A binder for this bacterial PhoU domain-containing protein faced a long, mostly helical surface on which hydrophobic side chains alternate with acids, bases and histidines. The chemical problem was to cover the oily patches without leaving the polar groups between them short of partners.

Target sequence: MDPFPFPPDFDELVKTVHAMVDDSLNALVKQDAVLARSVCKADDRVDEINAATYERMQHVIREDPTTVDRAICMISVSRHLERIADQATNIAEDVVFMVEGEIIRHNP

Starting minibinder, 77 residues: KSVREVQREIRKAKTKIFNKVNGYVDLIKKYVKSLDMLLKVIGPDGPDIVEANKRARVLAKQLAAAKKKAAAKAASQ

Modelled complex:
Amino acid sequence: MDPFPFPPDFDELVKTVHAMVDDSLNALVKQDAVLARSVCKADDRVDEINAATYERMQHVIREDPTTVDRAICMISVSRHLERIADQATNIAEDVVFMVEGEIIRHNP
Amino acid sequence: KSVREVQREIRKAKTKIFNKVNGYVDLIKKYVKSLDMLLKVIGPDGPDIVEANKRARVLAKQLAAAKKKAAAKAASQ
């Protein structure tokens, strides 16, 4: 089996999304709006990598059509990671709302 | 909005967040399945894929445990 041209930023994508999940839950537990906001910022990088992965896999298939099944699997992994990142961002936004609402309650 | 109205909205947001943990569990299960398929198709050419699969399985266990704890607290109220 010929080596698959692995996306160079795959490790960054995985680490970023895993950190976003951990950070969103930690932000909830600790009521940490600063940590929650960092989760929202990280989503931009995930979206960027996911789009680049799709374009790279199209190129990989054009260069060697026998890679199509492997490239589709890679795209699927990247799409699921992006959906997880979206969920983390949604939770982080709710944490920010929750924390800032507590501040308003104590400082009317 | 009054302080009581804001407090009610905050409690609703907390409930929404805990309900969204099911979404995490479901999405991570799909991610683990996709990684398993990728490992079968590509093999261990990328050690990052093997490591990603290990981390995803750990995360799935942690979230399933967190979900179980949340359900137990809701039942006991």
């Amino acid at each position: 089996m010929d080596p698959f041209p692995f996306p160079p930023d795959f490790d960054e994508l995985v680490k970023t999304v895993h950190a976003m999940v951990d950070d969103s839950l930690n932000a909830l537990v600790k009521q940490d709006a600063v940590l929650a906001r960092s989760v929202c910022k990280a989503d931009d990088r995930v979206d960027e990598i996911n789009a680049a992965t799709y374009e790279r896999m199209q190129h990989v298939i054009r260069e060697d059509p026998t890679t199509v099944d492997r490239a589709i699997c890679m795209i699927s992994v990247s799409r699921h990671l992006e959906r997880i990142a979206d969920q983390a961002t949604n939770i982080a936004e709710d944490v920010v709302f929750m924390v800032e609402g507590e501040i308003i309650r104590h400082n009317p | 909005k009054s302080v009581r109205e804001v407090q009610r909205e905050i409690r609703k947001a907390k409930t929404k967040i805990f309900n969204k943990v099911n979404g995490y569990v479901d999405l991570i299960k799909k991610y683990v399945k996709s990684l398993d398929m990728l490992l079968k198709v590509i093999g261990p050419d990328g050690p990052d894929i093997v490591e990603a699969n290990k981390r995803a399985r750990v995360l799935a266990k942690q979230l399933a445990a967190a979900k179980k704890k949340a359900a137990a607290k809701a039942a006991s109220q």

The binder laid two helices against this surface. All structures were predicted and all effects came from comparing computed interfaces, so nothing was measured. Each step altered the best design so far, called the reference.

## Step 1: Positions 20, 28, 42, 49

K20Q, I28V, I42Y and I49N were predicted to reduce affinity. Binder Gln20 kept only a hydrogen bond where lysine had made a salt bridge with target Asp94, and the shorter Val28 nearly lost target Ile84. New contacts from binder Tyr42, including a hydrogen bond to the target's Phe4 backbone, apparently did not compensate.

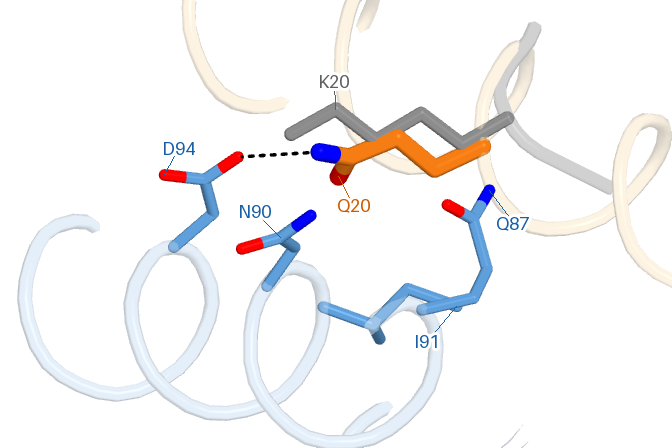
K20Q beside target Asn90, Ile91 and Asp94, with the old side chain gray, the new one orange and target residues blue. Each close-up shows one of several predicted models, with close polar atoms joined by dashes; a bond that most other predictions lack is treated as absent in the text.

## Step 2: Positions 3, 38, 49, 55

Against the reference, V3I, L38I, I49W and R55A were expected to lose heavily on binding. Binder Leu38 had rested on target Cys73, Met74 and Val77, and binder Ile49 on target Phe6 and Phe10. Tryptophan may have been too bulky, but the variant could not be placed reliably.

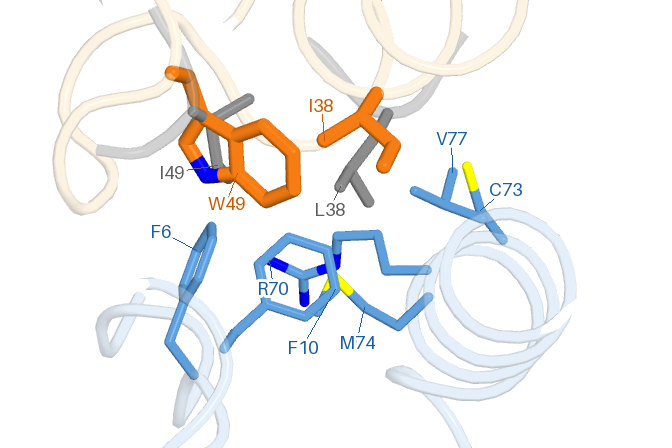
I49W and L38I with target Phe6, Phe10, Cys73, Met74 and Val77.

## Step 3: Positions 6, 7, 24, 34

The modeled complex suggested that V6T, Q7M, Y24Q and S34D greatly loosened binding. Binder Tyr24 had spanned target Val21, Leu25, Gln87, Ala88 and Ile91 while hydrogen bonding to Ser24. Glutamine, lacking the broad ring, retained only Gln87 and Ile91. Binder Asp34 lost serine's hydrogen bonds to target Ser76 and His80, and the binder shifted.

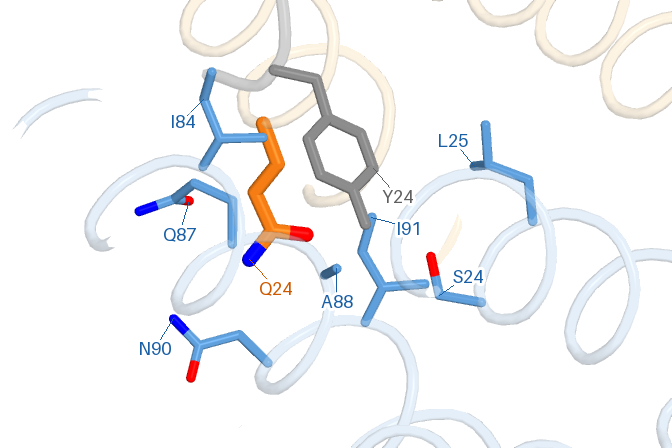
Y24Q among target Ser24, Leu25, Gln87, Ala88 and Ile91.

## Step 4: Positions 35, 41, 48, 55

L35K, V41L, D48E and R55Y were computed to be strongly affinity-reducing. No dependable arrangement emerged. Binder Leu35 had lain against target Val77, so one possible cost was stripping water from a charged lysine there.

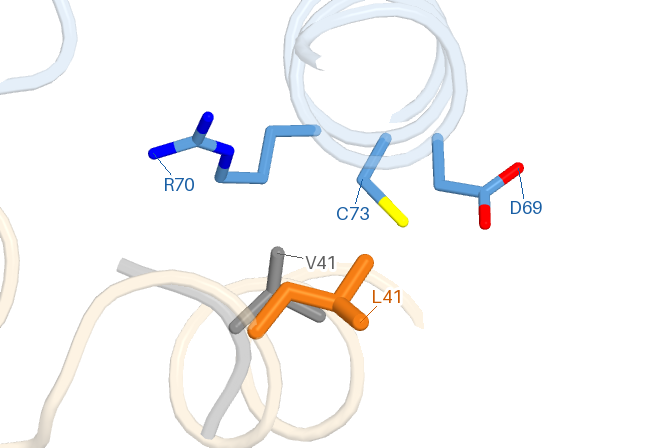
V41L near target Asp69, Arg70 and Cys73.

## Step 5: Positions 10, 14, 38, 41

I10V, K14M, L38A and V41G fell far behind the reference in predicted binding. Alanine and glycine removed binder side-chain surface that had covered target Arg70, Cys73, Met74 and Val77, and glycine also tends to destabilize helices. Either could have mattered, though the new complex was too uncertain to interpret.

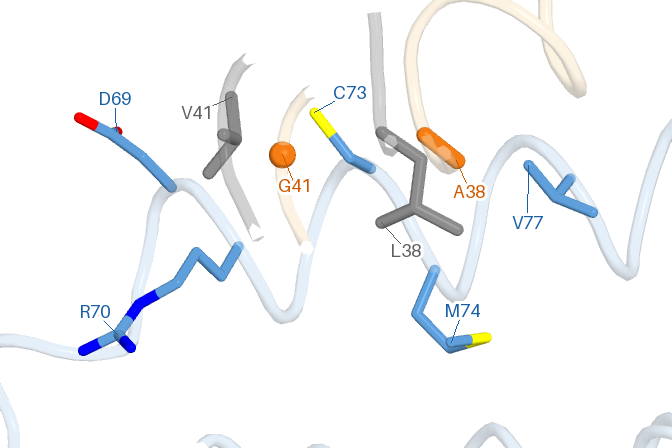
L38A and V41G, laid onto the reference pose, by target Arg70, Cys73, Met74 and Val77.

## Step 6: Positions 13, 48, 49, 69

Modeling suggested that A13M, D48Q, I49V and K69Q tightened binding. Binder Met13 reached target Met98, whereas alanine had only grazed Phe97. Binder Gln48 still lay against target Phe6 and Phe10 but no longer put a negative charge near Asp11. Binder Val49 kept only target Phe6, and position 69 made no lasting contact. Added packing and relieved repulsion were both plausible causes, and all four substitutions entered the new reference.

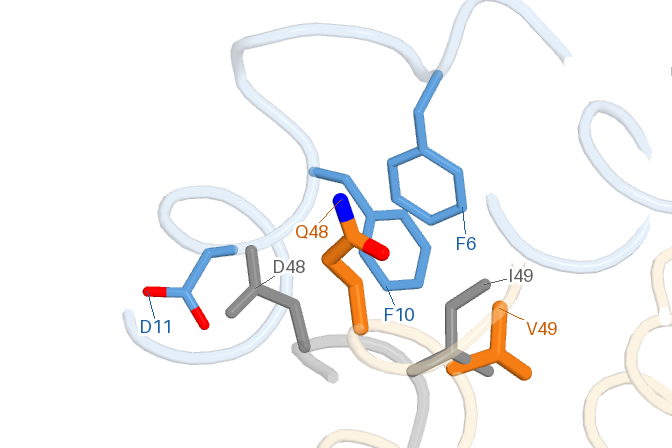
D48Q and I49V with target Phe6, Phe10 and Asp11.

## Step 7: Positions 20, 30, 38, 69

The prediction for K20F, K30Y, L38K and Q69R was a large drop in affinity. Phenylalanine could not replace the salt bridge from binder Lys20 to target Asp94, and a lysine at binder position 38 might have been repelled by target Arg70. Without a trustworthy complex, both explanations remained conjecture.

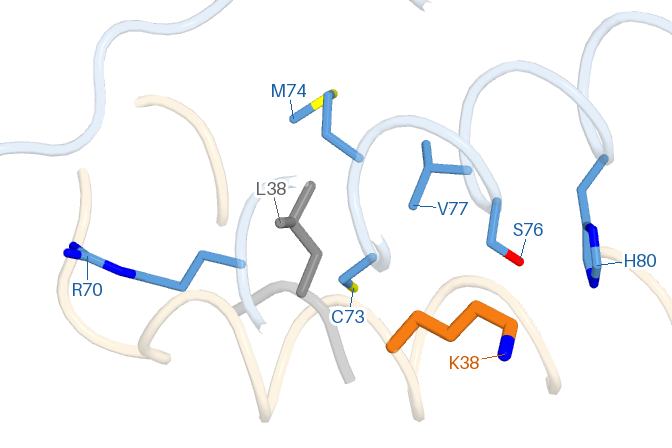
L38K near target Arg70, Cys73, Met74 and Val77.

## Step 8: Positions 17, 52, 59, 73

Against the reference, I17L, A52I, L59V and K73R were predicted to lose on binding. At binder position 17, leucine exchanged target Val95 for Ile91. Binder Val59 lost leucine's contact with target His18 and scarcely reached Val21, suggesting that reach mattered even among similar hydrophobic residues.

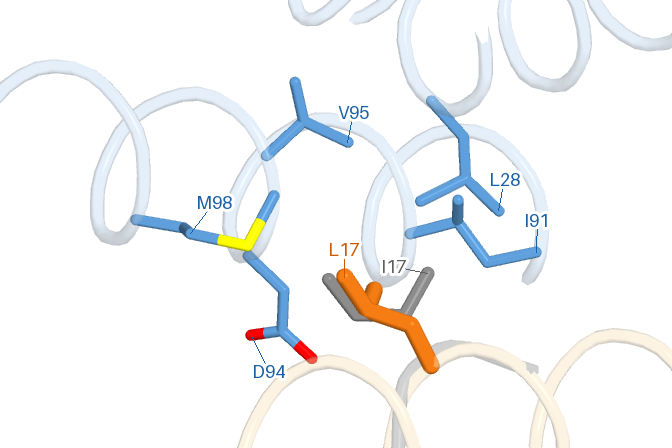
I17L among target Leu28, Ile91, Asp94, Val95 and Met98.

## Step 9: Positions 23, 29, 48, 55

The model indicated that G23N, K29E, Q48D and R55F loosened binding. Binder Phe55 removed a positive charge near target Lys15 and added packing against Val14. However, binder Asp48 restored the like charge beside target Asp11 and lost Phe10, which may have outweighed that gain.

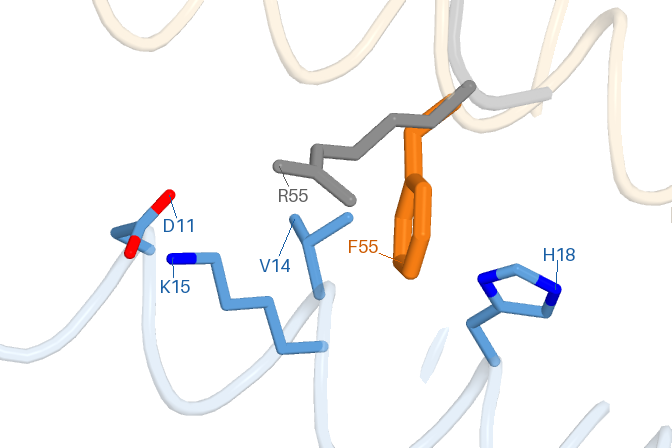
R55F beside target Asp11, Val14, Lys15 and His18.

## Step 10: Positions 45, 63, 66, 73

D45F, L63Y, A66M and K73R were predicted to reduce affinity sharply. The binder moved, its Phe45 finding target Met1 and its Met66 meeting target Leu25. Binder Tyr63 gave up leucine's hold on that same Leu25, and binder Ile17 lost target Leu28 and Val95. Peripheral gains seemingly came at the expense of established packing.

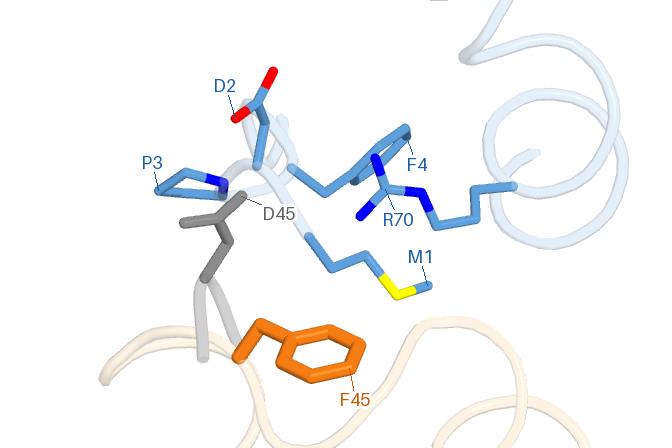
D45F near target Met1, Pro3, Phe4 and Arg70.

## Step 11: Positions 6, 38, 55, 62

V6Y, L38Y, R55H and Q62T trailed the reference in computed binding. Binder Tyr38 reached target Phe6 and Arg70 but abandoned Val77, while binder His55 left target Lys15 and merely brushed His18. The larger ring at position 38 perhaps covered the less useful surface.

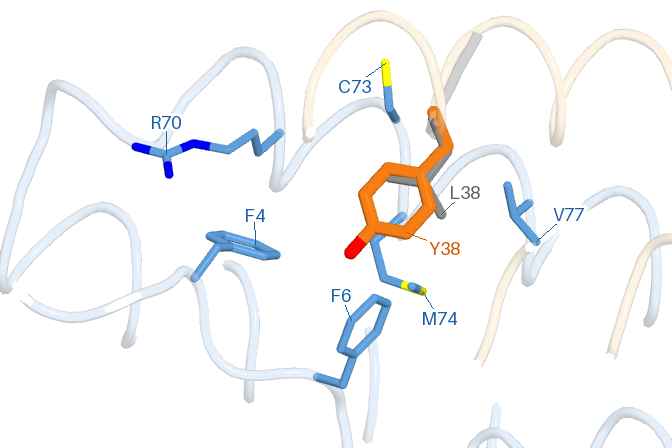
L38Y with target Phe6, Arg70, Cys73, Met74 and Val77.

## Step 12: Positions 17, 31, 38, 66

The modeled complex pointed to much looser binding with I17V, Y31I, L38M and A66I. Binder positions 31, 34 and 38 all lost target Val77, and the shortened binder Val17 lost target Val95 and Met98. Uncovering these hydrophobic patches probably cost more than binder Ile66 gained on target Leu25.

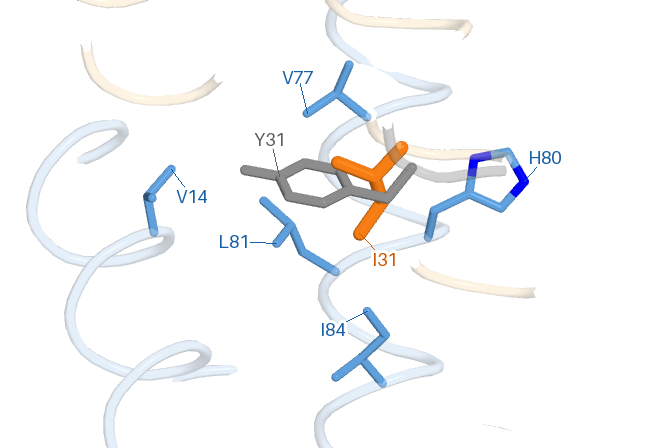
Y31I among target Val77, His80, Leu81 and Ile84.

## Step 13: Positions 42, 48, 59, 70

I42Q, Q48F, L59I and A70E were computed to be affinity-reducing. Binder Ile42 had nestled against target Phe4 and Phe6, an aromatic surface that polar glutamine hardly engaged. Binder Phe48 lost target Phe10, and binder Ile59 lost target Val21, so thinner hydrophobic packing was a reasonable explanation.

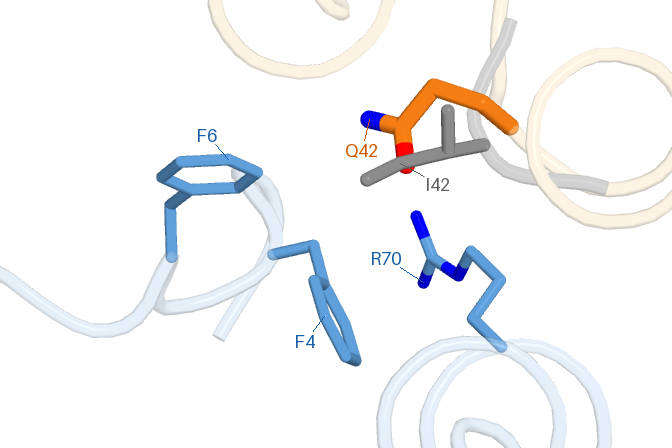
I42Q beside target Phe4, Phe6 and Arg70.

## Step 14: Positions 24, 34, 41, 48

Against the reference, Y24W, S34H, V41K and Q48I were expected to lose on binding by a wide margin. Binder Trp24 preserved most of tyrosine's packing but lost target Ile84 and the hydrogen bond to Ser24. Binder His34, Lys41 and Ile48 lost target Val77, Arg70 and Phe6 respectively, although the histidine gained a hydrogen bond to target Ser76. No single loss could be blamed.

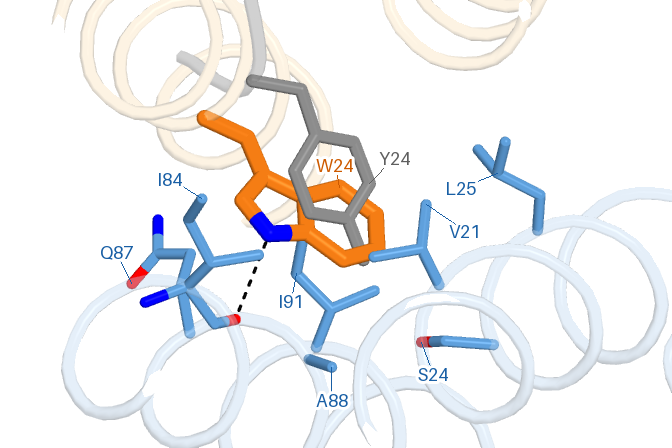
Y24W among target Val21, Ser24, Leu25, Ile84 and Ile91.

## Step 15: Positions 10, 20, 21, 62

Modeling suggested that I10V, K20R, V21A and Q62E left binding about unchanged. Binder Arg20 preserved the salt bridge to target Asp94, and binder Val10 still met target Glu102. Binder Ala21 largely withdrew from target Leu25 without an evident net cost. The reference was retained.

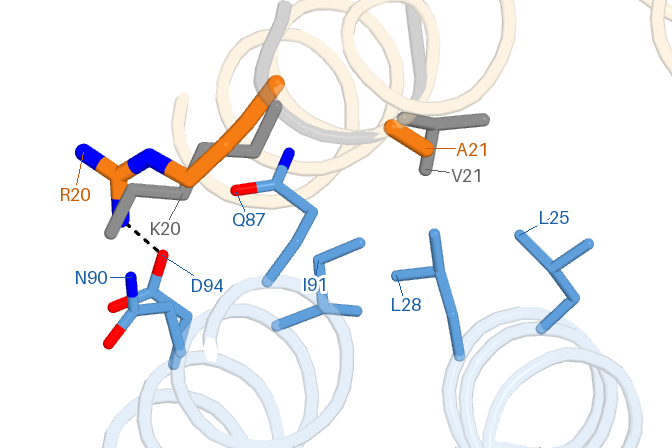
K20R and V21A with target Leu25, Gln87, Ile91 and Asp94.

## Step 16: Positions 18, 38, 46, 62

F18Y, L38D, G46A and Q62R were predicted to enhance affinity greatly. Three previously unengaged binder positions joined the interface. Tyr18 met target Leu28, Ala46 met target Phe6, and Arg62 lay along target Leu25, forming a salt bridge with Asp22 and a hydrogen bond with Asn26. Arginine's long carbon chain and charged tip appeared well suited to that mixed patch.

Binder Asp38 lost target Met74 but kept Cys73 and Val77 and added a hydrogen bond to Ser76. The binder also resettled, pairing its Lys14 with target Glu102. The credit could not be divided, and all four substitutions were carried into the new reference.

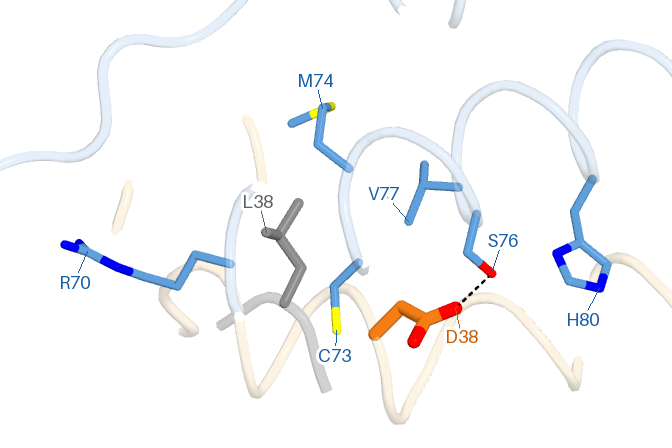
L38D beside target Cys73, Met74, Ser76 and Val77.

## Step 17: Positions 20, 24, 31, 32

K20R, Y24W, Y31M and V32T lost heavily to the reference in predicted binding. Binder Arg20 kept the bridge to target Asp94, binder Met31 kept tyrosine's partners, and binder Trp24 touched more of the target than before. Binder Val21 did lose target Leu28 and Ile91, but the contacts did not readily explain so large a decline.

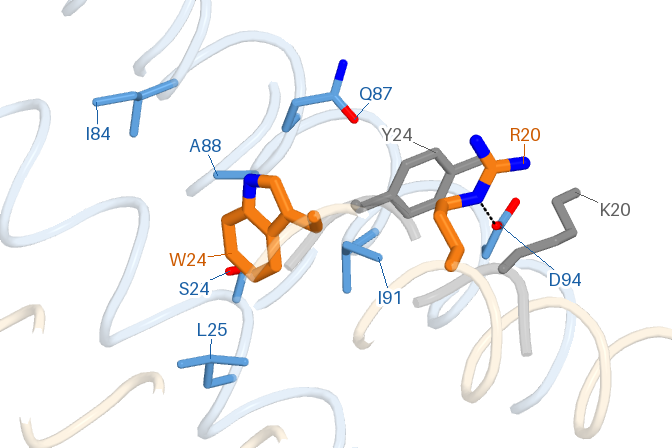
Y24W and K20R with target Leu25, Gln87, Ala88, Ile91 and Asp94.

## What the target asked of a binder

The best design came from step 16 and was predicted to bind far better than the start. It carried A13M, F18Y, L38D, G46A, D48Q, I49V, Q62R and K69Q.

Final sequence: KSVREVQREIRKMKTKIYNKVNGYVDLIKKYVKSLDMDLKVIGPDAPQVVEANKRARVLAKRLAAAKKQAAAKAASQ

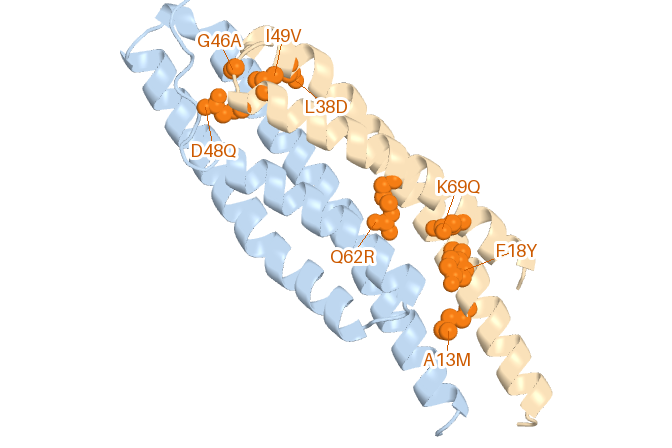
The final complex, with the target pale blue, the binder pale orange and side chains that differ from the start as orange spheres.

The predictions favored hydrophobic coverage along the whole site. Binder Met13 and Ile17 covered target Met98, binder Tyr18 and Val21 covered target Leu28, and binder Ile42, Ala46 and Val49 gathered around target Phe6. Binder Leu35 sat on target Val77, and binder Leu59 on target His18 and Val21. Tyrosines at binder positions 24 and 31 held the middle, and every set replacing either fared much worse.

They also favored polar side chains with suitable partners: a positive charge at binder position 20 for target Asp94, lysine at 14 for target Glu102, arginine at 62 for target Asp22, aspartate at 38 for target Ser76, and neutral glutamine at 48 near target Asp11. They disfavored an acid at binder position 48, tryptophan at 24, and changes that uncovered target Val77. Because substitutions always came in groups, each of these preferences remained an inference.